Designing an antibody Fv against a HicB family antitoxin

The target is a type II toxin-antitoxin system HicB family antitoxin from Cytophagales: MKLTATIQKSEDGWFVGQIKELPAVIEQGKSVEELKKNLSEALEFYLETQRLLFDKTHQNQFFLKEEEFAFA

The starting Fv, numbered sequentially along each chain (H: for heavy, L: for light, no prefix for target residues): VH: EVQLVESGGGLVQPGGSLRLSCAASGFTISRYDMHWVRQAPGKGLEWVAYINPSNGRISYADSVKGRFTISADTSKNTAYLQMNSLRAEDTAVYYCARAEQFLGFAMDYWGQGTLVTVSS VL: DIQMTQSPSSLSASVGDRVTITCRASQSINDYLAWYQQKPGKAPKLLIYSATSLQSGVPSRFSGSRSGTDFTLTISSLQPEDFATYYCQQYNISTNKFTFGQGTKVEIK

In silico complex, binder last:
Amino acid sequence: MKLTATIQKSEDGWFVGQIKELPAVIEQGKSVEELKKNLSEALEFYLETQRLLFDKTHQNQFFLKEEEFAFA
Amino acid sequence: EVQLVESGGGLVQPGGSLRLSCAASGFTISRYDMHWVRQAPGKGLEWVAYINPSNGRISYADSVKGRFTISADTSKNTAYLQMNSLRAEDTAVYYCARAEQFLGFAMDYWGQGTLVTVSS
Amino acid sequence: DIQMTQSPSSLSASVGDRVTITCRASQSINDYLAWYQQKPGKAPKLLIYSATSLQSGVPSRFSGSRSGTDFTLTISSLQPEDFATYYCQQYNISTNKFTFGQGTKVEIK
Repeated sequence: MKLTATIQKSEDGWFVGQIKELPAVIEQGKSVEELKKNLSEALEFYLETQRLLFDKTHQNQFFLKEEEFAFA
Repeated sequence: EVQLVESGGGLVQPGGSLRLSCAASGFTISRYDMHWVRQAPGKGLEWVAYINPSNGRISYADSVKGRFTISADTSKNTAYLQMNSLRAEDTAVYYCARAEQFLGFAMDYWGQGTLVTVSS
Repeated sequence: DIQMTQSPSSLSASVGDRVTITCRASQSINDYLAWYQQKPGKAPKLLIYSATSLQSGVPSRFSGSRSGTDFTLTISSLQPEDFATYYCQQYNISTNKFTFGQGTKVEIK
């Protein structure tokens, strides 16, 4: 599975990108390559943040277990 | 607890200079955009400048470009605004704010401001 | 630069009223619009980010919407603590600059 980034260029030569599927993931870079790297790092951090928020908001629920879910 | 504390405001004559500081605690400024926003007495909010301390990206409002310089010292967790060639229209409360990474460049925490008065 | 025209500049309302405040951008823009509340002598407080997303800890009576270049803040049932001045703020990706609206003062009727 692949995600889609929108990329725009600013007048100062910087690039700004946002992941369509996860619009909160926004980054910037001096080149498209740097922007893609920054988006990847921001996505990992975003997922960690969302995991922590879920735990905070679901403290009163009992779950059988947690499992990693990977898909290609 | 996230806090931003501005300092360095005061009374200065036209053509003078001041350096404002924004000391941050409860978070590391290198992970956020740091902004200065001003408000003249009885007036609305006016964005002044921002810096991203991690990548060095900077922007200024046209009204201050060439006169003001924003900077950051990540080792002190502090952002700065050097204000030169001050004018009467620069009189305002100057707020420091941070922009949280996942909030679409919105400013989620603000300091309480420091007053700059430019008067003869 | 993009200009943000906020309307009305002031309004009077009673507790329980629905209040609507509009910001209009001078040209087509992205979703990077925020709404702030400011009480006298206090720093602004973020309410809405990315045009429609509610900031953590902000009551659900606040909502944001967009139609073209018109952005709207709605307070569904005004409470005593909501009498304040409200500002929109836009980020322009092309110029890398931020712009605030002129503000809307919400006063008790």

All structures and binding outcomes here are computed predictions, and none has been measured in an experiment.

What does H:N55Y/L:N92D do to the starting design? H:N55 in CDR-H2 rests against target W14, while L:N92 in CDR-L3 has no lasting contact. The modelled interface improves, and this mutant becomes the working design. The tyrosine keeps W14, reaches E27, Q28 and N38, and hydrogen-bonds to E27. L:D92 stays out of contact, and nearby L:N96 gains a hydrogen bond to D12. The ring's reach may explain the gain, though neither change is tested alone.

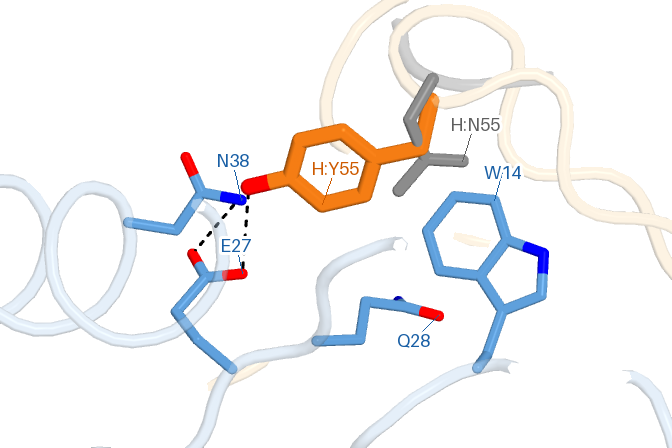
H:N55Y beside W14, E27, Q28 and N38, with the old side chain gray, the new one orange and target residues blue. These views use one predicted model apiece and draw its polar contacts as dashes; the text goes by what most predictions agree on, which may be fewer bonds.

How does H:F105Y/L:S94T/L:N96W fare? H:F105 in CDR-H3 lies against I26, L:S94 shares a backbone hydrogen bond with E11, and L:N96 bonds to D12. The predicted loss is large, and the Fv cannot be placed reliably. Tryptophan may fit poorly beside the target's E11–D12 loop, but either of the other changes could be responsible.

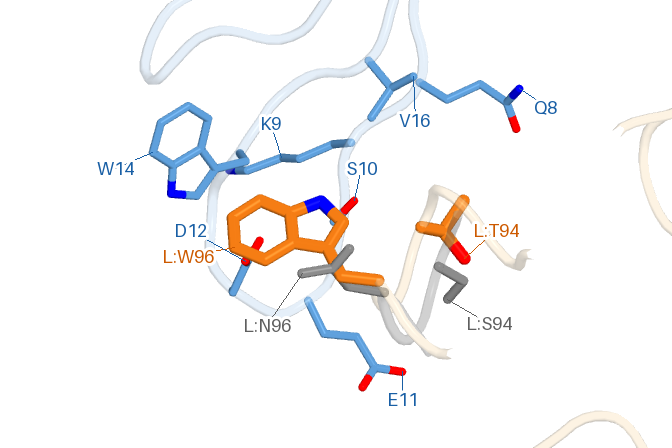
L:N96W and L:S94T overlaid on the earlier pose, with Q8, S10, E11, D12, W14 and V16.

Does H:Y55K/L:I93L help or hurt? H:Y55 spans W14, E27, Q28 and N38, while L:I93 touches Q8 and V16 and makes a backbone hydrogen bond to S10. The pair is expected to hurt. Lysine forms a salt bridge with E27 but loses N38, and leucine loses Q8. The new charge pair apparently does not make up for the reduced packing.

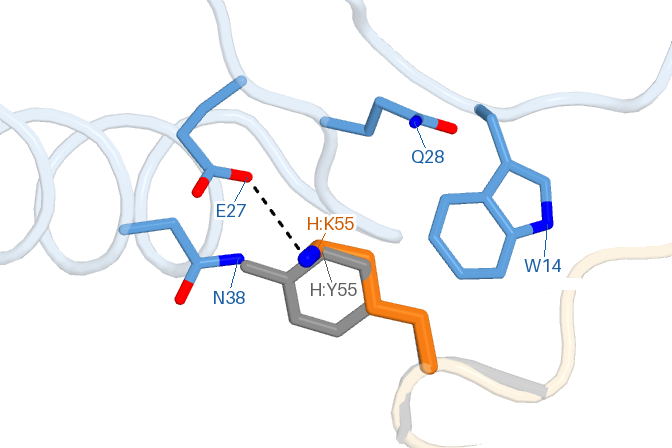
H:Y55K with target W14, E27, Q28 and N38.

What follows from L:S94D/L:N96H? The serine and asparagine hold the target loop at E11 and D12, respectively. Predicted affinity falls steeply, leaving no trustworthy arrangement to inspect. An aspartate beside two acidic residues could be repelled, and histidine may be a poor substitute for asparagine.

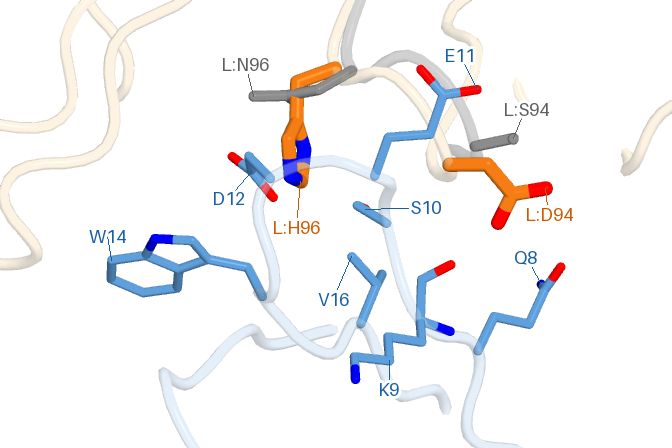
L:S94D and L:N96H on the earlier pose, near Q8, S10, E11, D12, W14 and V16.

How does H:Y55T/H:Q101K compare with the working design? H:Y55 covers the patch around W14, and both it and H:Q101 in CDR-H3 hydrogen-bond to E27. The modelled interface deteriorates. Lysine makes a salt bridge with E27, but threonine touches only W14, and the bond from L:N96 to D12 disappears. These losses may outweigh the new contacts, which include H:R31 against F45.

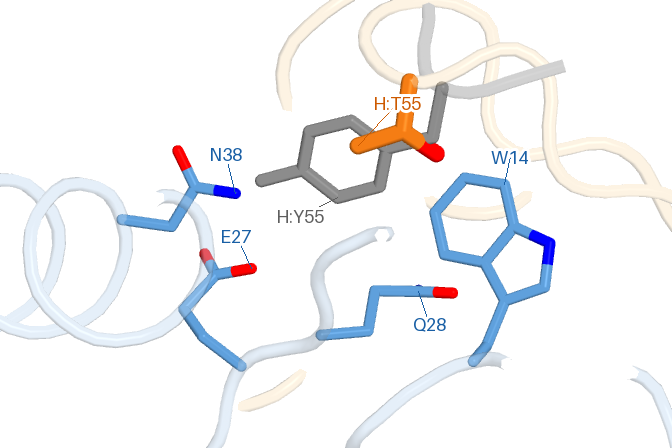
H:Y55T beside W14, E27, Q28 and N38.

And H:Y55T/H:Q101Y/H:F102V? Along with the same two partners of E27, this replaces H:F102, which sits against V25 and the helix residues F45 and Y46. The calculation disfavors it. H:Y101 spreads over I26, E27 and Q28, hydrogen-bonding to the last, but threonine again keeps only W14 and valine reaches only A24. One added ring probably cannot compensate for the two removed.

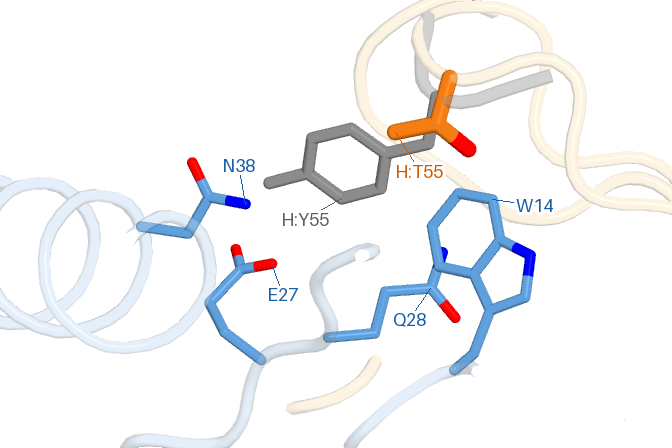
The H:Y55T change of this mutant, with W14, E27, Q28 and N38.

What happens with H:Y55R/H:R57Q? H:Y55 and H:R57 both lean on W14, and the arginine also hydrogen-bonds to S10 and Q28 and forms a salt bridge with D12. The result is a large predicted loss, with no dependable binding geometry. Glutamine is shorter and uncharged, so it cannot keep that salt bridge, a plausible cause alongside the removal of the tyrosine.

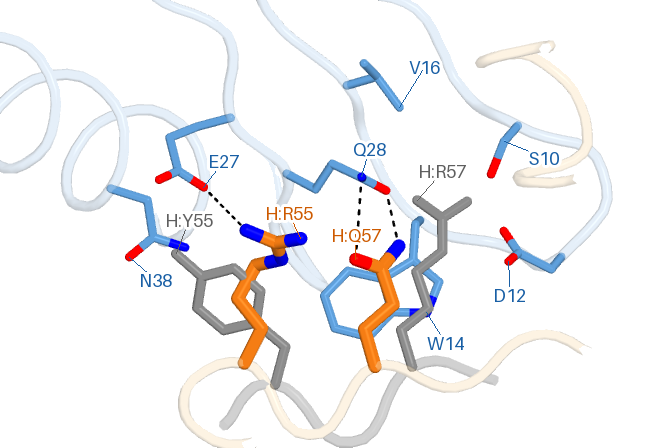
H:Y55R and H:R57Q among S10, D12, W14, V16, E27, Q28 and N38.

Where does L:S94D/L:N96L lead? The residues replaced are again those bonded to E11 and D12. The calculation strongly disfavors this mutant and leaves its placement uncertain. Leucine is close to asparagine in size, but its side chain cannot hydrogen-bond. Since L:S94D also accompanied histidine, the aspartate, the loss of asparagine or both could be at fault.

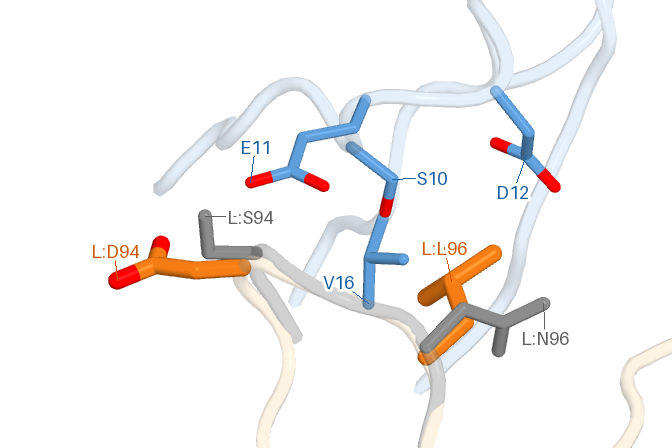
L:N96L and L:S94D superimposed on the earlier pose, with S10, E11, D12 and V16.

What is the effect of H:G104F/H:D108L/L:S94K? H:G104 in CDR-H3 only grazes I26, H:D108 has no stable contact, and L:S94 pairs with the backbone of E11. Predicted affinity rises, and all three changes enter the working design. Phenylalanine covers P23, A24 and I26, while H:L108 does not engage the target. Lysine keeps the backbone bond and also lies along E11. Covering nonpolar surface and offering a more positive charge to an acidic target may both contribute. L:N96 loses its bond to D12, so that bond itself seems dispensable.

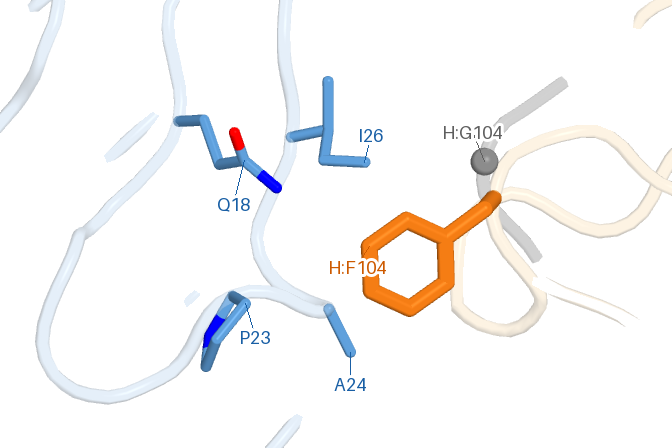
H:G104F with target Q18, P23, A24 and I26.

Which way does H:Y55W/H:F102R move the prediction? H:Y55 bonds to E27 from the W14 patch, and H:F102 now nestles against A24, F45 and Y46. The modelled interface deteriorates. Tryptophan retains W14, Q28 and N38 but not E27, and arginine leaves the helix and merely brushes A24. H:F104 loses A24 too, which suggests that a charged side chain suits this nonpolar area poorly.

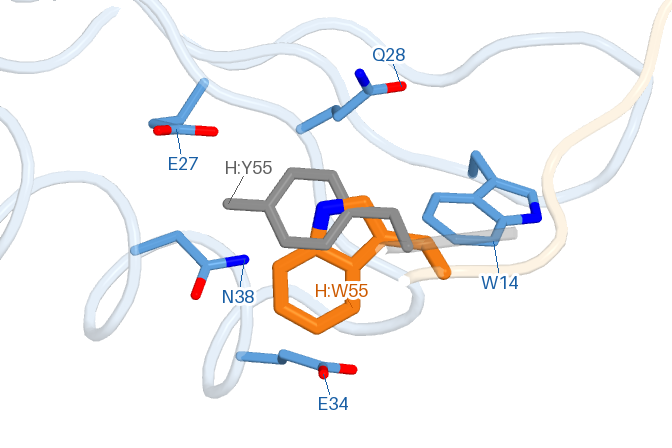
H:Y55W beside W14, E27, Q28, E34 and N38.

What about H:Y55I/H:F102Y? The same tyrosine on the W14 patch and phenylalanine on the helix are exchanged. This is a predicted loss. Isoleucine reaches only W14 and Q28, and H:Y102 gives up F45 and Y46 and scarcely meets A24. Even an added hydroxyl may be unwelcome there, although its effect cannot be separated from the isoleucine's.

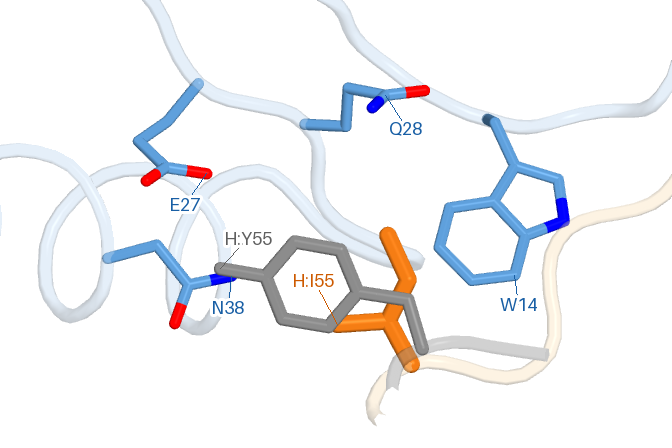
H:Y55I with W14, E27, Q28 and N38.

How is H:Y55E/H:Q101K/L:K94V judged? Both heavy-chain residues hydrogen-bond to E27, H:Q101 also bonds to the backbone of I26, and L:K94 holds E11. Predicted affinity falls. Valine preserves the E11 contacts and H:K101 forms a salt bridge with E27, but H:E55 brings its own negative charge close to E27. H:R57 also lets go of S10 and D12, and H:F102 of F45. Repulsion and these disturbed neighbors are likely causes.

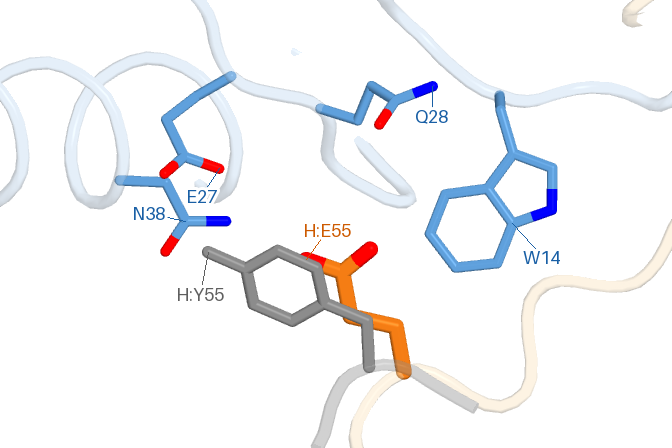
H:Y55E near W14, E27, Q28 and N38.

What comes of H:D33T/H:A99E? H:D33 in CDR-H1 just skims Q28, and H:A99 in CDR-H3 makes no persistent contact. The calculation favors the pair, and both join the working design. Neither new residue touches the target more than the old one did. Elsewhere, H:Q101 trades its bond to I26 for contact with F45, and L:N96 regains D12. The contacts do not clearly explain the gain, which may be indirect.

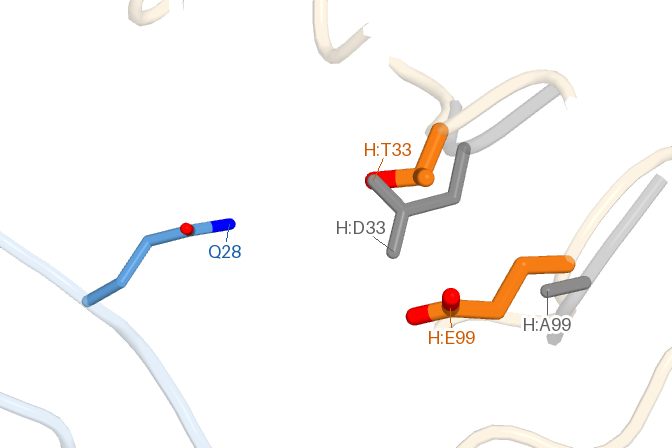
H:D33T and H:A99E with target Q28.

How does the design respond to H:R57S/H:F102I/L:I93T? H:R57 engages S10, D12, W14 and Q28, H:F102 meets A24, F45 and Y46, and L:I93 contacts Q8, S10 and V16. The changes are expected to hurt badly, and no credible complex emerges. Each side chain becomes smaller, so several parts of the interface may loosen at once.

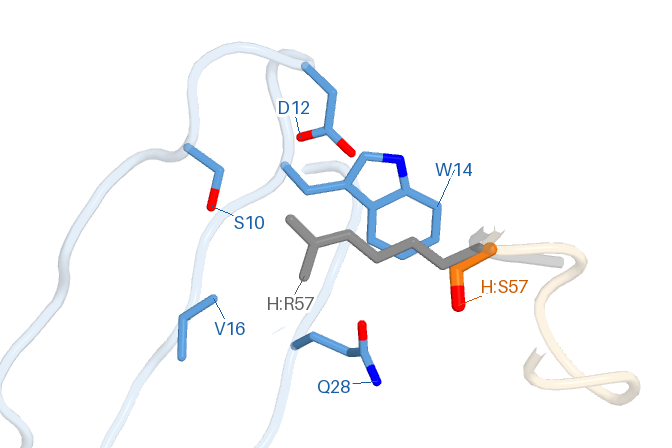
H:R57S placed on the earlier pose, with S10, D12, W14, V16 and Q28.

Is H:R57N/H:Q101F favored or disfavored? It replaces the arginine paired with D12 and the glutamine that bonds to E27 and touches F45. It is heavily disfavored by the calculation, with a placement too uncertain to read. Asparagine lacks arginine's reach and charge, and a phenyl ring cannot supply the bond to E27. Every replacement of H:R57 so far fares similarly, which implicates the arginine without isolating it.

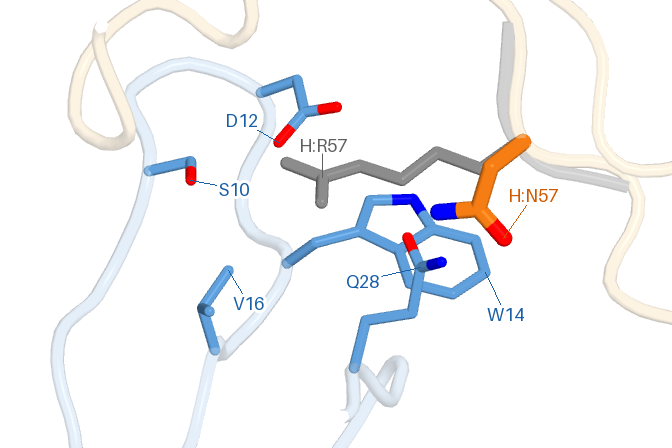
H:R57N overlaid on the earlier pose, beside S10, D12, W14, V16 and Q28.

What does H:N52T/L:N96D bring? H:N52 in CDR-H2 has only glancing contact with Q28, while L:N96 hydrogen-bonds to D12. Predicted affinity drops sharply, and the Fv finds no convincing position. Aspartate keeps asparagine's shape but would face D12 with a like charge and no donor group. The threonine might also disturb CDR-H2.

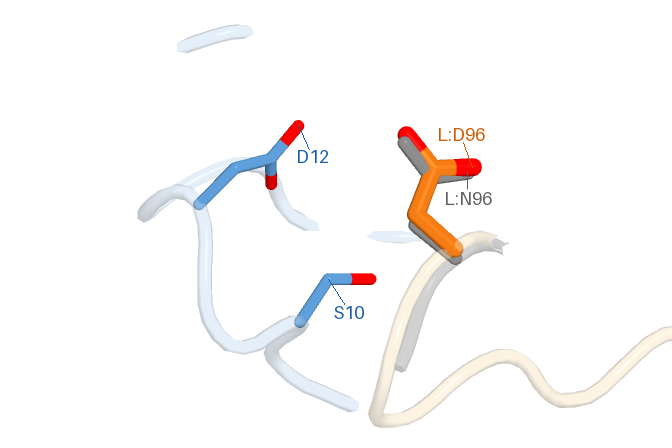
L:N96D on the earlier pose, with S10 and D12.

What results from H:Y55N/H:F104Q? H:Y55 covers W14, E27, Q28 and N38, and H:F104 covers P23, A24 and I26. Predicted affinity is about unchanged, and the working design stays as it is. The restored asparagine touches only W14, while glutamine keeps A24 and I26 and adds a hydrogen bond to Q18. That bond may offset the lost packing, or the two rings may matter less than their contacts suggest.

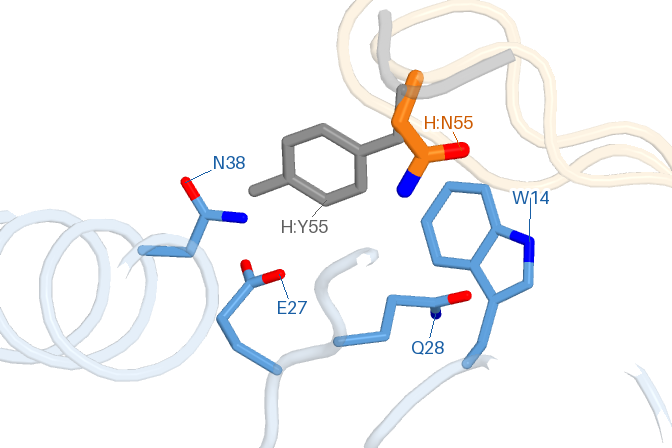
H:Y55N beside W14, E27, Q28 and N38.

The best design overall carries H:D33T/H:N55Y/H:A99E/H:G104F/H:D108L/L:N92D/L:S94K. It shows a large predicted gain over the start, and its interface is modelled with confidence.

Its sequence is: VH: EVQLVESGGGLVQPGGSLRLSCAASGFTISRYTMHWVRQAPGKGLEWVAYINPSYGRISYADSVKGRFTISADTSKNTAYLQMNSLRAEDTAVYYCAREEQFLFFAMLYWGQGTLVTVSS VL: DIQMTQSPSSLSASVGDRVTITCRASQSINDYLAWYQQKPGKAPKLLIYSATSLQSGVPSRFSGSRSGTDFTLTISSLQPEDFATYYCQQYDIKTNKFTFGQGTKVEIK

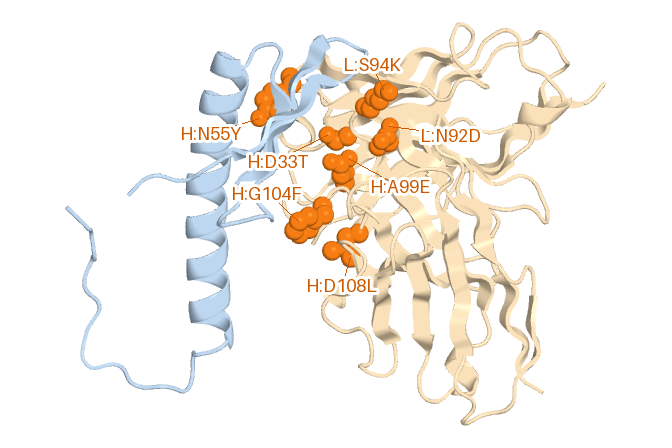
The whole final complex, with the target pale blue, the binder pale orange and side chains that differ from the start as orange spheres.

The predictions favor a binder that meets this target's acidic residues with hydrogen-bond donors or positive charge and covers its nonpolar surface with rings. On the polar side, that means a long, positive H:R57 reaching D12, a neutral amide at L:N96 beside the same loop, and H:Q101 bonding to E27. H:Y55 combines packing on W14 with another bond to E27, although asparagine does about as well there when paired with H:Q104.

For packing, the predictions favor phenylalanine at H:102 against F45 and Y46, and a side chain at H:104 long enough to reach A24 and I26. The best design also keeps H:F105 and L:Y32 on I26 and the branched L:I93 on Q8 and V16. L:94 bonds to E11 through its backbone, whether it is serine, lysine or valine.

The calculation disfavors mutants that put an acid at H:55, L:94 or L:96, that trade away H:Y55 while gaining a salt bridge to E27, or that replace H:R57, H:F102 or L:N96. Because every mutant combines changes, each preference at a single position remains an inference.